# Designing a nanobody for a PepSY domain

How can a binder grip a surface where opposite charges, polar amides and exposed backbone surround only a little hydrophobic area? Polar groups that give up water need new partners in return. That is the problem at this helix-and-loop site on a PepSY domain-containing protein from Betaproteobacteria.

Target: MTEEECVRIAENYLSSHTIEHTRPGRIQRKENARWEAVFLIPEARDPSLAVVDPPDVRVWVTLRNGEVEWIHQM

Starting nanobody: QVQLVESGGGLVQAGGSLRLSCAASGFTGSILSMRWYRQAPGKEREWVAAIFVKIGSTYYADSVKGRFTISRDNAKNTVYLQMNSLKPEDTAVYYCNVWEEESEYEFGEYWGQGTQVTVSA

Every structure and outcome here is computed, not measured. Numbering is sequential along each chain and follows no antibody scheme. Each trial makes substitutions in the template, the best nanobody so far, and is compared with it.

## Trial 1

Tighter or looser predicted binding after changing lysine 54 to glutamate, isoleucine 55 to leucine, tryptophan 99 to alanine and phenylalanine 107 to tyrosine?

Result: Looser, with no reliable pose. In the template, CDR3's Trp99 and Phe107 lie against target Arg64, and aromatic rings suit arginine's flat, charged end. Alanine removes a ring, a plausible but unisolated cause.

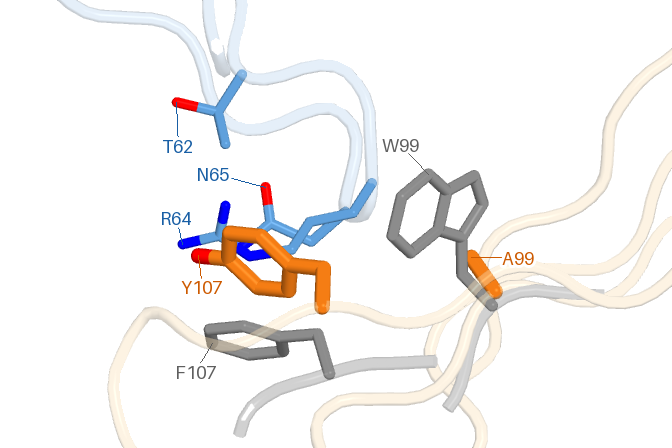
Tyr107 and Ala99 overlaid on the template pose near target Arg64, with old side chains gray, new ones orange and target residues blue. Throughout, dashed lines are the polar contacts of just the one model drawn; the text goes by what most predictions agree on, which may be fewer bonds.

## Trial 2

Does changing serine 33 to arginine, arginine 35 to lysine, phenylalanine 52 to tyrosine and tyrosine 59 to serine reduce predicted binding?

Result: Yes, greatly, and the pose becomes uncertain. All four positions touch the target in the template. In CDR1, Ser33 hydrogen-bonds to the backbone of target Arg64, while Arg35 forms a salt bridge with target Glu5 and bonds to the backbone of target Leu63. Lysine keeps the charge but may not manage both jobs.

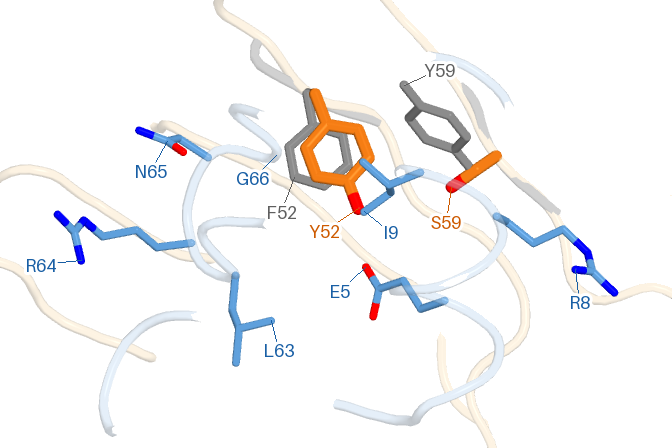
Tyr52 and Ser59 overlaid near target Arg8, Ile9 and Asn65.

## Trial 3

Might changing arginine 35 to asparagine and phenylalanine 107 to tyrosine be expected to weaken binding?

Result: Yes, much poorer binding is expected, with no dependable pose. Short, neutral asparagine cannot reproduce the salt bridge to target Glu5, though the added hydroxyl at 107 may also matter.

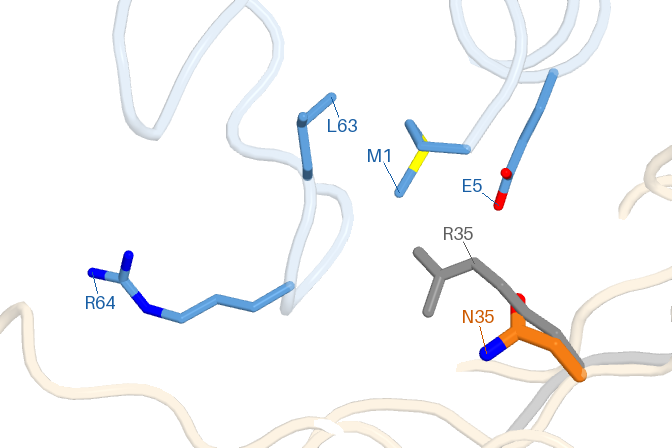
Asn35 overlaid near target Glu5 and Leu63.

## Trial 4

With lysine 54 to glutamate and phenylalanine 107 to tryptophan, would the nanobody lose predicted grip?

Result: Yes, it would loosen. Lys54 has no stable target contact, while Phe107 meets target Arg64. Without a trustworthy pose, neither the charge reversal nor the larger ring can be singled out.

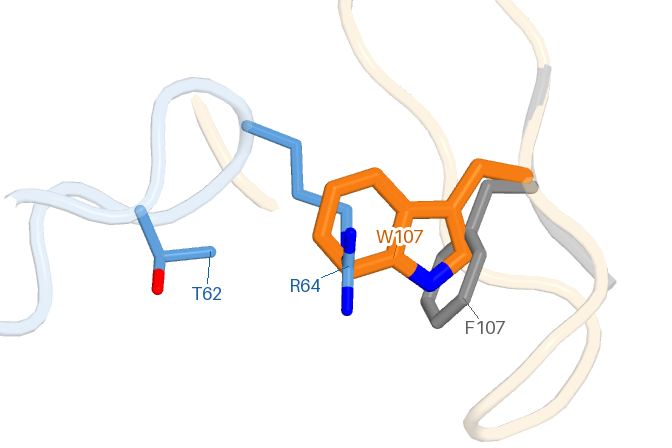
Trp107 overlaid near target Thr62 and Arg64.

## Trial 5

Tighter or looser predicted binding after isoleucine 55 to leucine and threonine 58 to serine?

Result: Neither, really, so the template stays. In CDR2, Leu55 rests on target Gly66, which isoleucine only grazes, and position 58 stays out of steady contact. These conservative changes at the rim appear tolerated.

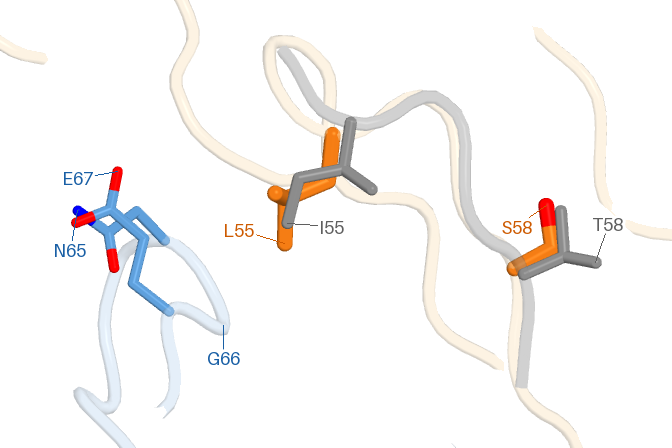
Leu55 and Ser58 near target Asn65, Gly66 and Glu67.

## Trial 6

Does changing leucine 32 to tryptophan and arginine 35 to histidine reduce predicted binding?

Result: Yes, sharply, leaving no credible pose. Tryptophan may crowd target Arg64, where Leu32 sits, and shorter, mostly neutral histidine is probably a poor partner for target Glu5.

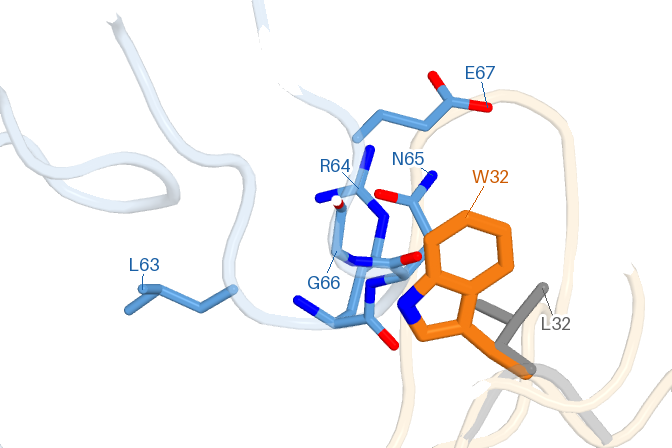
Trp32 overlaid near target Arg64 and Asn65.

## Trial 7

Might the glutamate 106 to glycine variant be expected to bind more poorly?

Result: Yes, far more poorly, and its pose is unresolved. Glu106 has no lasting target contact, so contacts do not explain this. Flexible glycine may unsettle the CDR3 loop that carries Trp99 and Phe107.

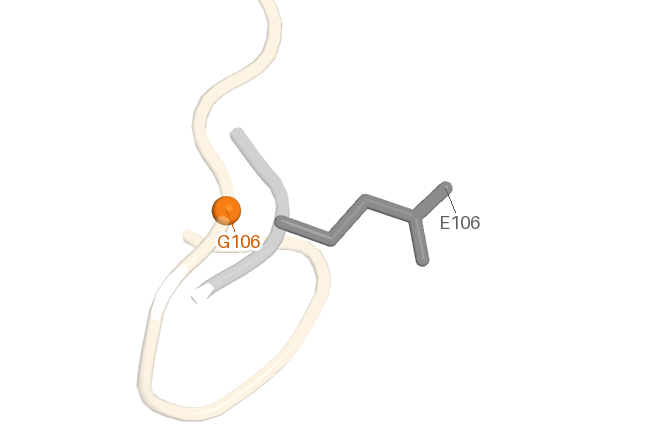
Gly106 overlaid on the template pose, with no target residue close enough to draw.

## Trial 8

If the tyrosine 59 to aspartate variant were made, would it lose predicted grip?

Result: Yes, it would loosen. Tyr59 covers Arg8, Ile9 and Asn12 on the target helix. Aspartate still touches Arg8 and hydrogen-bonds to Asn12 but leaves Ile9, suggesting that this spot needs nonpolar cover. Binder Lys65 also comes near target Arg8, a possible repulsion.

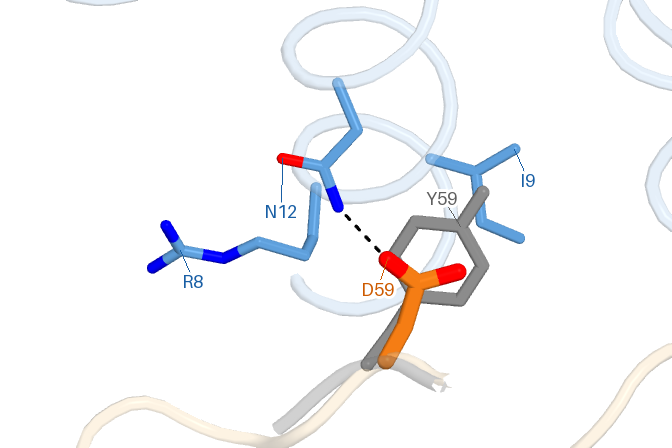
Asp59 in place of tyrosine beside target Arg8, Ile9 and Asn12.

## Trial 9

Tighter or looser predicted binding after tyrosine 59 to valine and phenylalanine 107 to tryptophan?

Result: Tighter, and this becomes the template. Valine gives up the hydrogen bond to target Asn12 but covers the same helix residues, including Ile9, so that bond seems dispensable. Trp107 offers target Arg64 a broader ring, and binder Leu32 now also touches target Asn65. Either substitution could supply the gain.

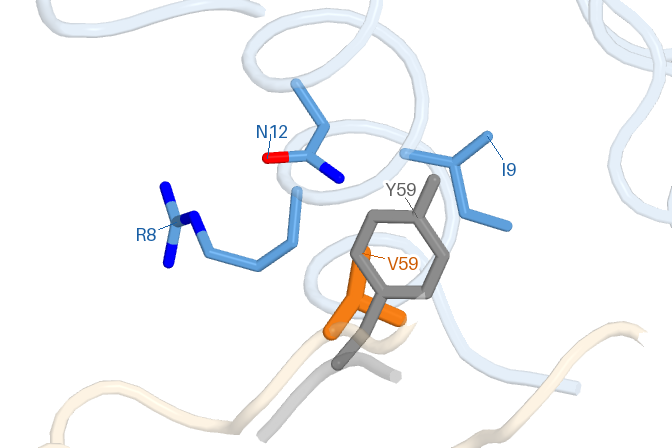
Val59 in place of tyrosine beside target Arg8, Ile9 and Asn12.

## Trial 10

Does changing leucine 32 to phenylalanine, arginine 35 to leucine, phenylalanine 52 to tryptophan and tryptophan 107 to phenylalanine reduce predicted binding?

Result: Yes, heavily, with no clear pose. Leucine can neither pair with target Glu5 nor donate a side-chain hydrogen bond. Tryptophan may also overfill Phe52's place against target Ile9, Asn65 and Gly66.

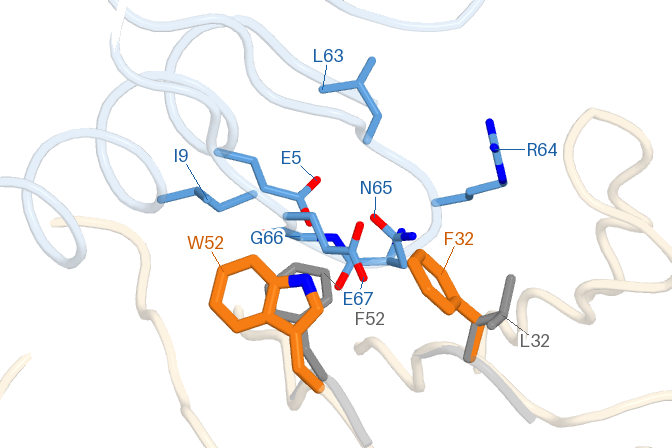
Trp52 and Phe32 overlaid near target Ile9, Arg64 and Gly66.

## Trial 11

Might changing arginine 35 to asparagine and phenylalanine 52 to tyrosine be expected to weaken binding?

Result: Yes, much weaker binding is expected, and the pose is doubtful. Asn35 now accompanies a large loss alongside different substitutions, which points toward the missing salt bridge to target Glu5 without clearing Tyr52.

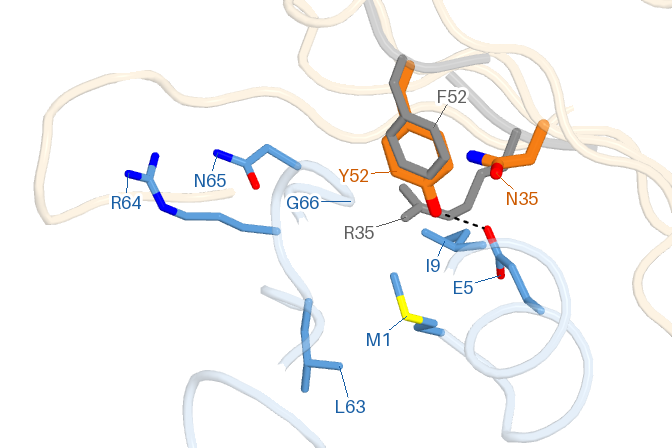
Tyr52 and Asn35 near target Glu5, Ile9 and Leu63.

## Trial 12

With leucine 32 to isoleucine and serine 33 to threonine, would the nanobody lose predicted grip?

Result: Yes, a great deal. Both positions keep their contacts with target Arg64, which even gains a salt bridge from binder Glu101. However, position 32 leaves target Asn65, and binder Tyr37 loses its hydrogen bond to the backbone of target Met1. Branching beside the backbone may shift the fit, but the contacts hardly explain so large a loss.

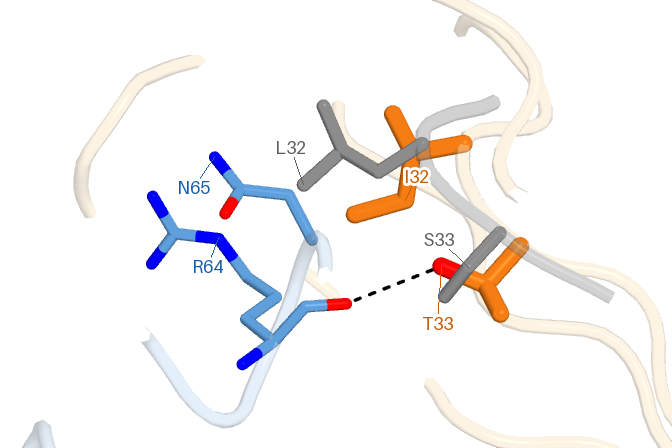
Ile32 and Thr33 beside target Arg64 and Asn65.

## Trial 13

Tighter or looser predicted binding after serine 33 to aspartate and tryptophan 107 to phenylalanine?

Result: Much looser, without a convincing pose. Phe107 holds a pose in the starting design, so suspicion falls on aspartate. Although target Arg64 is positive, serine bonds to its backbone, where a charged carboxylate may fit poorly.

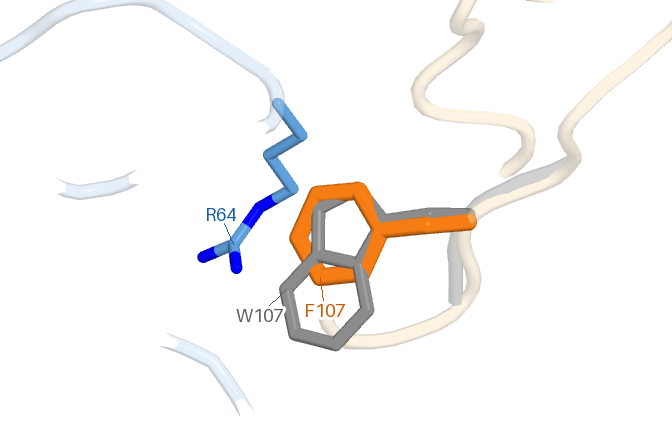
Phe107 overlaid near target Arg64.

## Trial 14

Does changing arginine 35 to threonine and serine 57 to glycine reduce predicted binding?

Result: Yes, severely, and no pose is secure. Ser57 only brushes target Asn12, so the likelier cost is threonine's lack of reach and charge toward target Glu5, though glycine could also loosen CDR2.

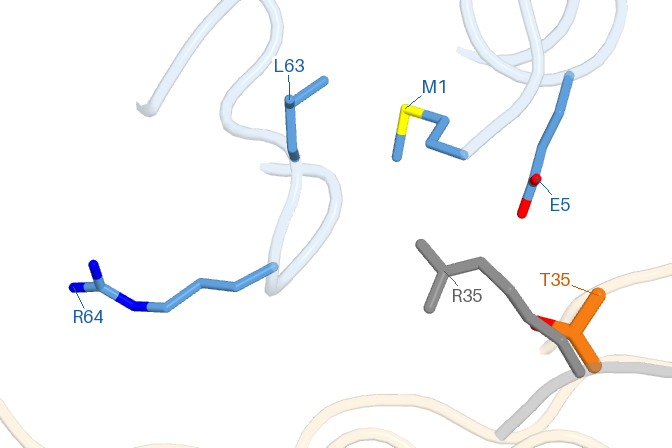
Thr35 near target Glu5 and Leu63.

## Trial 15

Might changing serine 33 to asparagine, arginine 35 to serine, alanine 50 to glutamine and valine 59 to isoleucine be expected to weaken binding?

Result: Yes, far poorer binding is expected, with an uncertain pose. The salt bridge to target Glu5 is again removed, while larger side chains arrive beside the target's loop and helix. Their separate effects cannot be told apart.

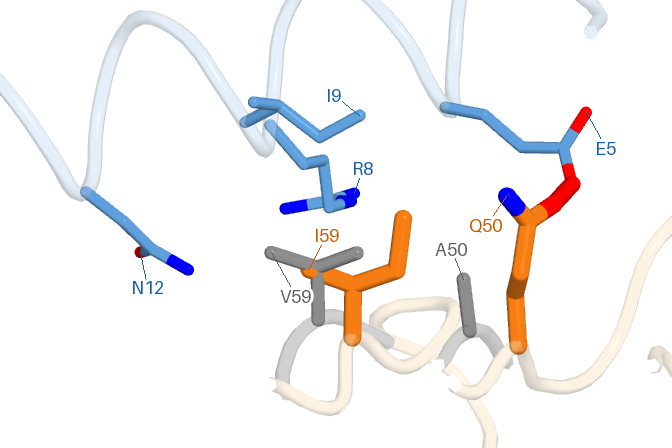
Ile59 and Gln50 near target Glu5, Ile9 and Asn12.

## Trial 16

With leucine 32 to isoleucine, isoleucine 55 to leucine, threonine 58 to serine and glycine 108 to serine, would the nanobody lose predicted grip?

Result: No, it would tighten, and all four enter the template. Ile32 keeps target Arg64 but leaves Asn65, Leu55 settles on target Gly66, and the serines make little or no contact. The source of the gain is unclear. Since Ile32 is tolerated here, Thr33 becomes the likelier problem in trial 12.

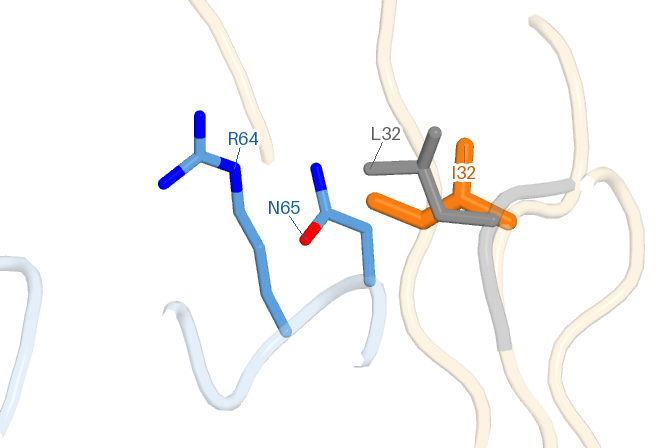
Ile32 beside target Arg64 and Asn65.

## Trial 17

Tighter or looser predicted binding after isoleucine 32 to phenylalanine, arginine 35 to asparagine, phenylalanine 52 to tyrosine and serine 57 to phenylalanine?

Result: Far looser, with no reliable pose. Arginine's links to target Glu5 and Leu63 are again given up, which may mask whatever the new rings contribute.

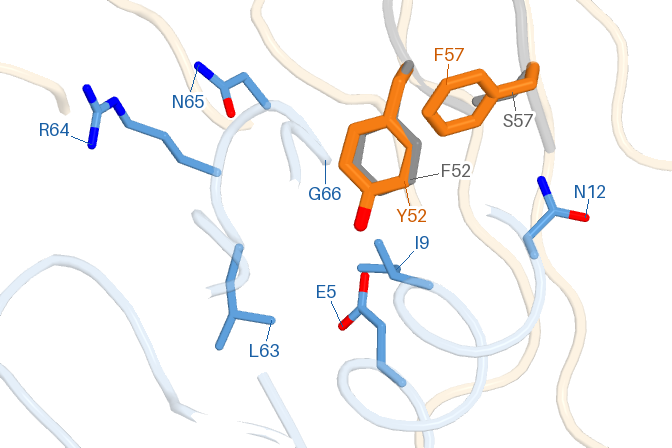
Tyr52 and Phe57 overlaid near target Ile9, Asn12 and Gly66.

## Trial 18

Does serine 57 to tyrosine reduce predicted binding?

Result: No, it increases it, and Tyr57 joins the template. Where serine scarcely reaches target Asn12, tyrosine lies against both Asn12 and Gly66 and hydrogen-bonds to the latter's backbone. Binder Leu55 also gains contact with target Glu67. Glycine leaves its backbone accessible, so a long ring with a polar tip seems well suited to bridging helix and strand.

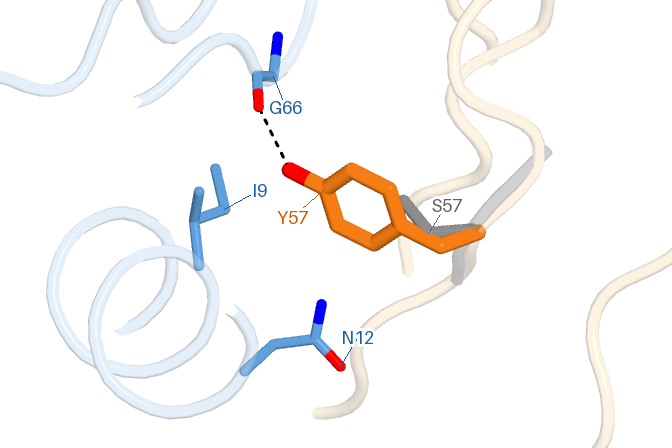
Tyr57 beside target Ile9, Asn12 and Gly66.

## Trial 19

Might changing alanine 50 to serine, phenylalanine 52 to tyrosine, leucine 55 to methionine and tyrosine 57 to aspartate be expected to weaken binding?

Result: Yes, much poorer binding is expected. Ser50 and Tyr52 gain hydrogen bonds to target Glu5, Met55 keeps leucine's contacts, and binder Glu101 pairs with target Arg64. But Asp57 loses tyrosine's contacts, binder Val59 leaves target Asn12, and binder Ser33 and Arg35 lose their bonds to the target backbone. The new polar contacts apparently cannot compensate.

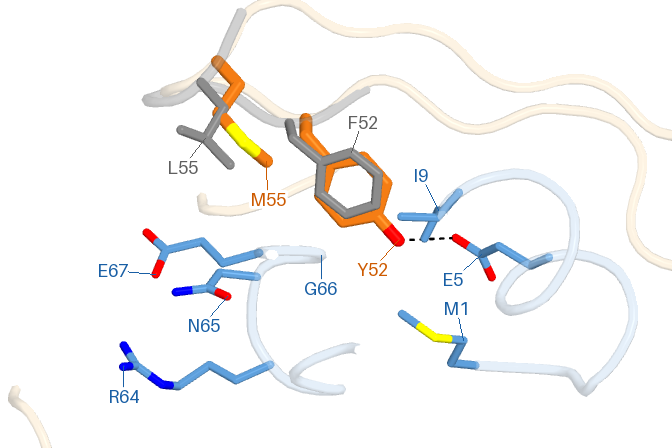
Tyr52 and Met55 near target Glu5, Gly66 and Glu67.

## What the target wants

The best design comes from trial 18 and carries Ile32, Leu55, Tyr57, Ser58, Val59, Trp107 and Ser108. Its modelled interface is confident, and its predicted binding is far stronger than the starting nanobody's.

Final nanobody: QVQLVESGGGLVQAGGSLRLSCAASGFTGSIISMRWYRQAPGKEREWVAAIFVKLGYSVYADSVKGRFTISRDNAKNTVYLQMNSLKPEDTAVYYCNVWEEESEYEWSEYWGQGTQVTVSA

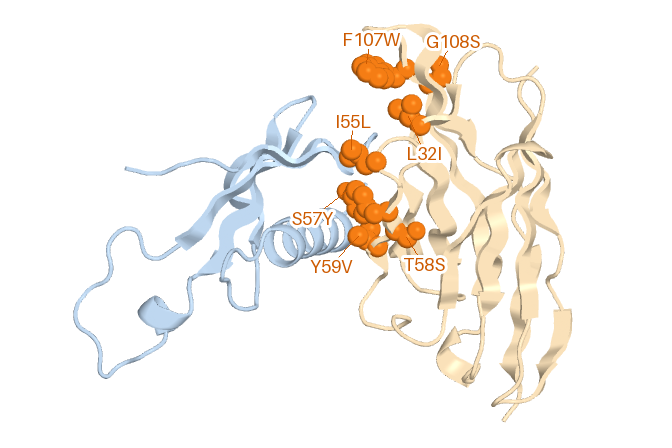
The final complex, with the target pale blue, the binder pale orange and side chains that differ from the start as orange spheres.

The predictions favor a polar anchor with packing around it. Keep Arg35 for target Glu5 and the Leu63 backbone: every variant replacing it fares far worse, although none changes it alone. Keep small Ser33 against the backbone of target Arg64, and surround that arginine with aliphatic Ile32 and the rings of Trp99 and Trp107.

Cover target Ile9 with nonpolar Phe52 and Val59, span target Asn12 and Gly66 with Tyr57, and let Leu55 rest along the adjoining strand. Framework residues, untested here, complete the interface: Tyr37 bonds to target Met1, Trp47 lies on the helix, and Asp62 pairs with target Arg8 and Arg23.

Avoid aspartate at binder position 59 and glycine at 106. On evidence from combined substitutions, be wary of aspartate at 57, rings at 32 and anything larger than serine at 33. Extra hydrogen bonds or salt bridges are not favored when they come at the expense of packing and bonds to the target's backbone.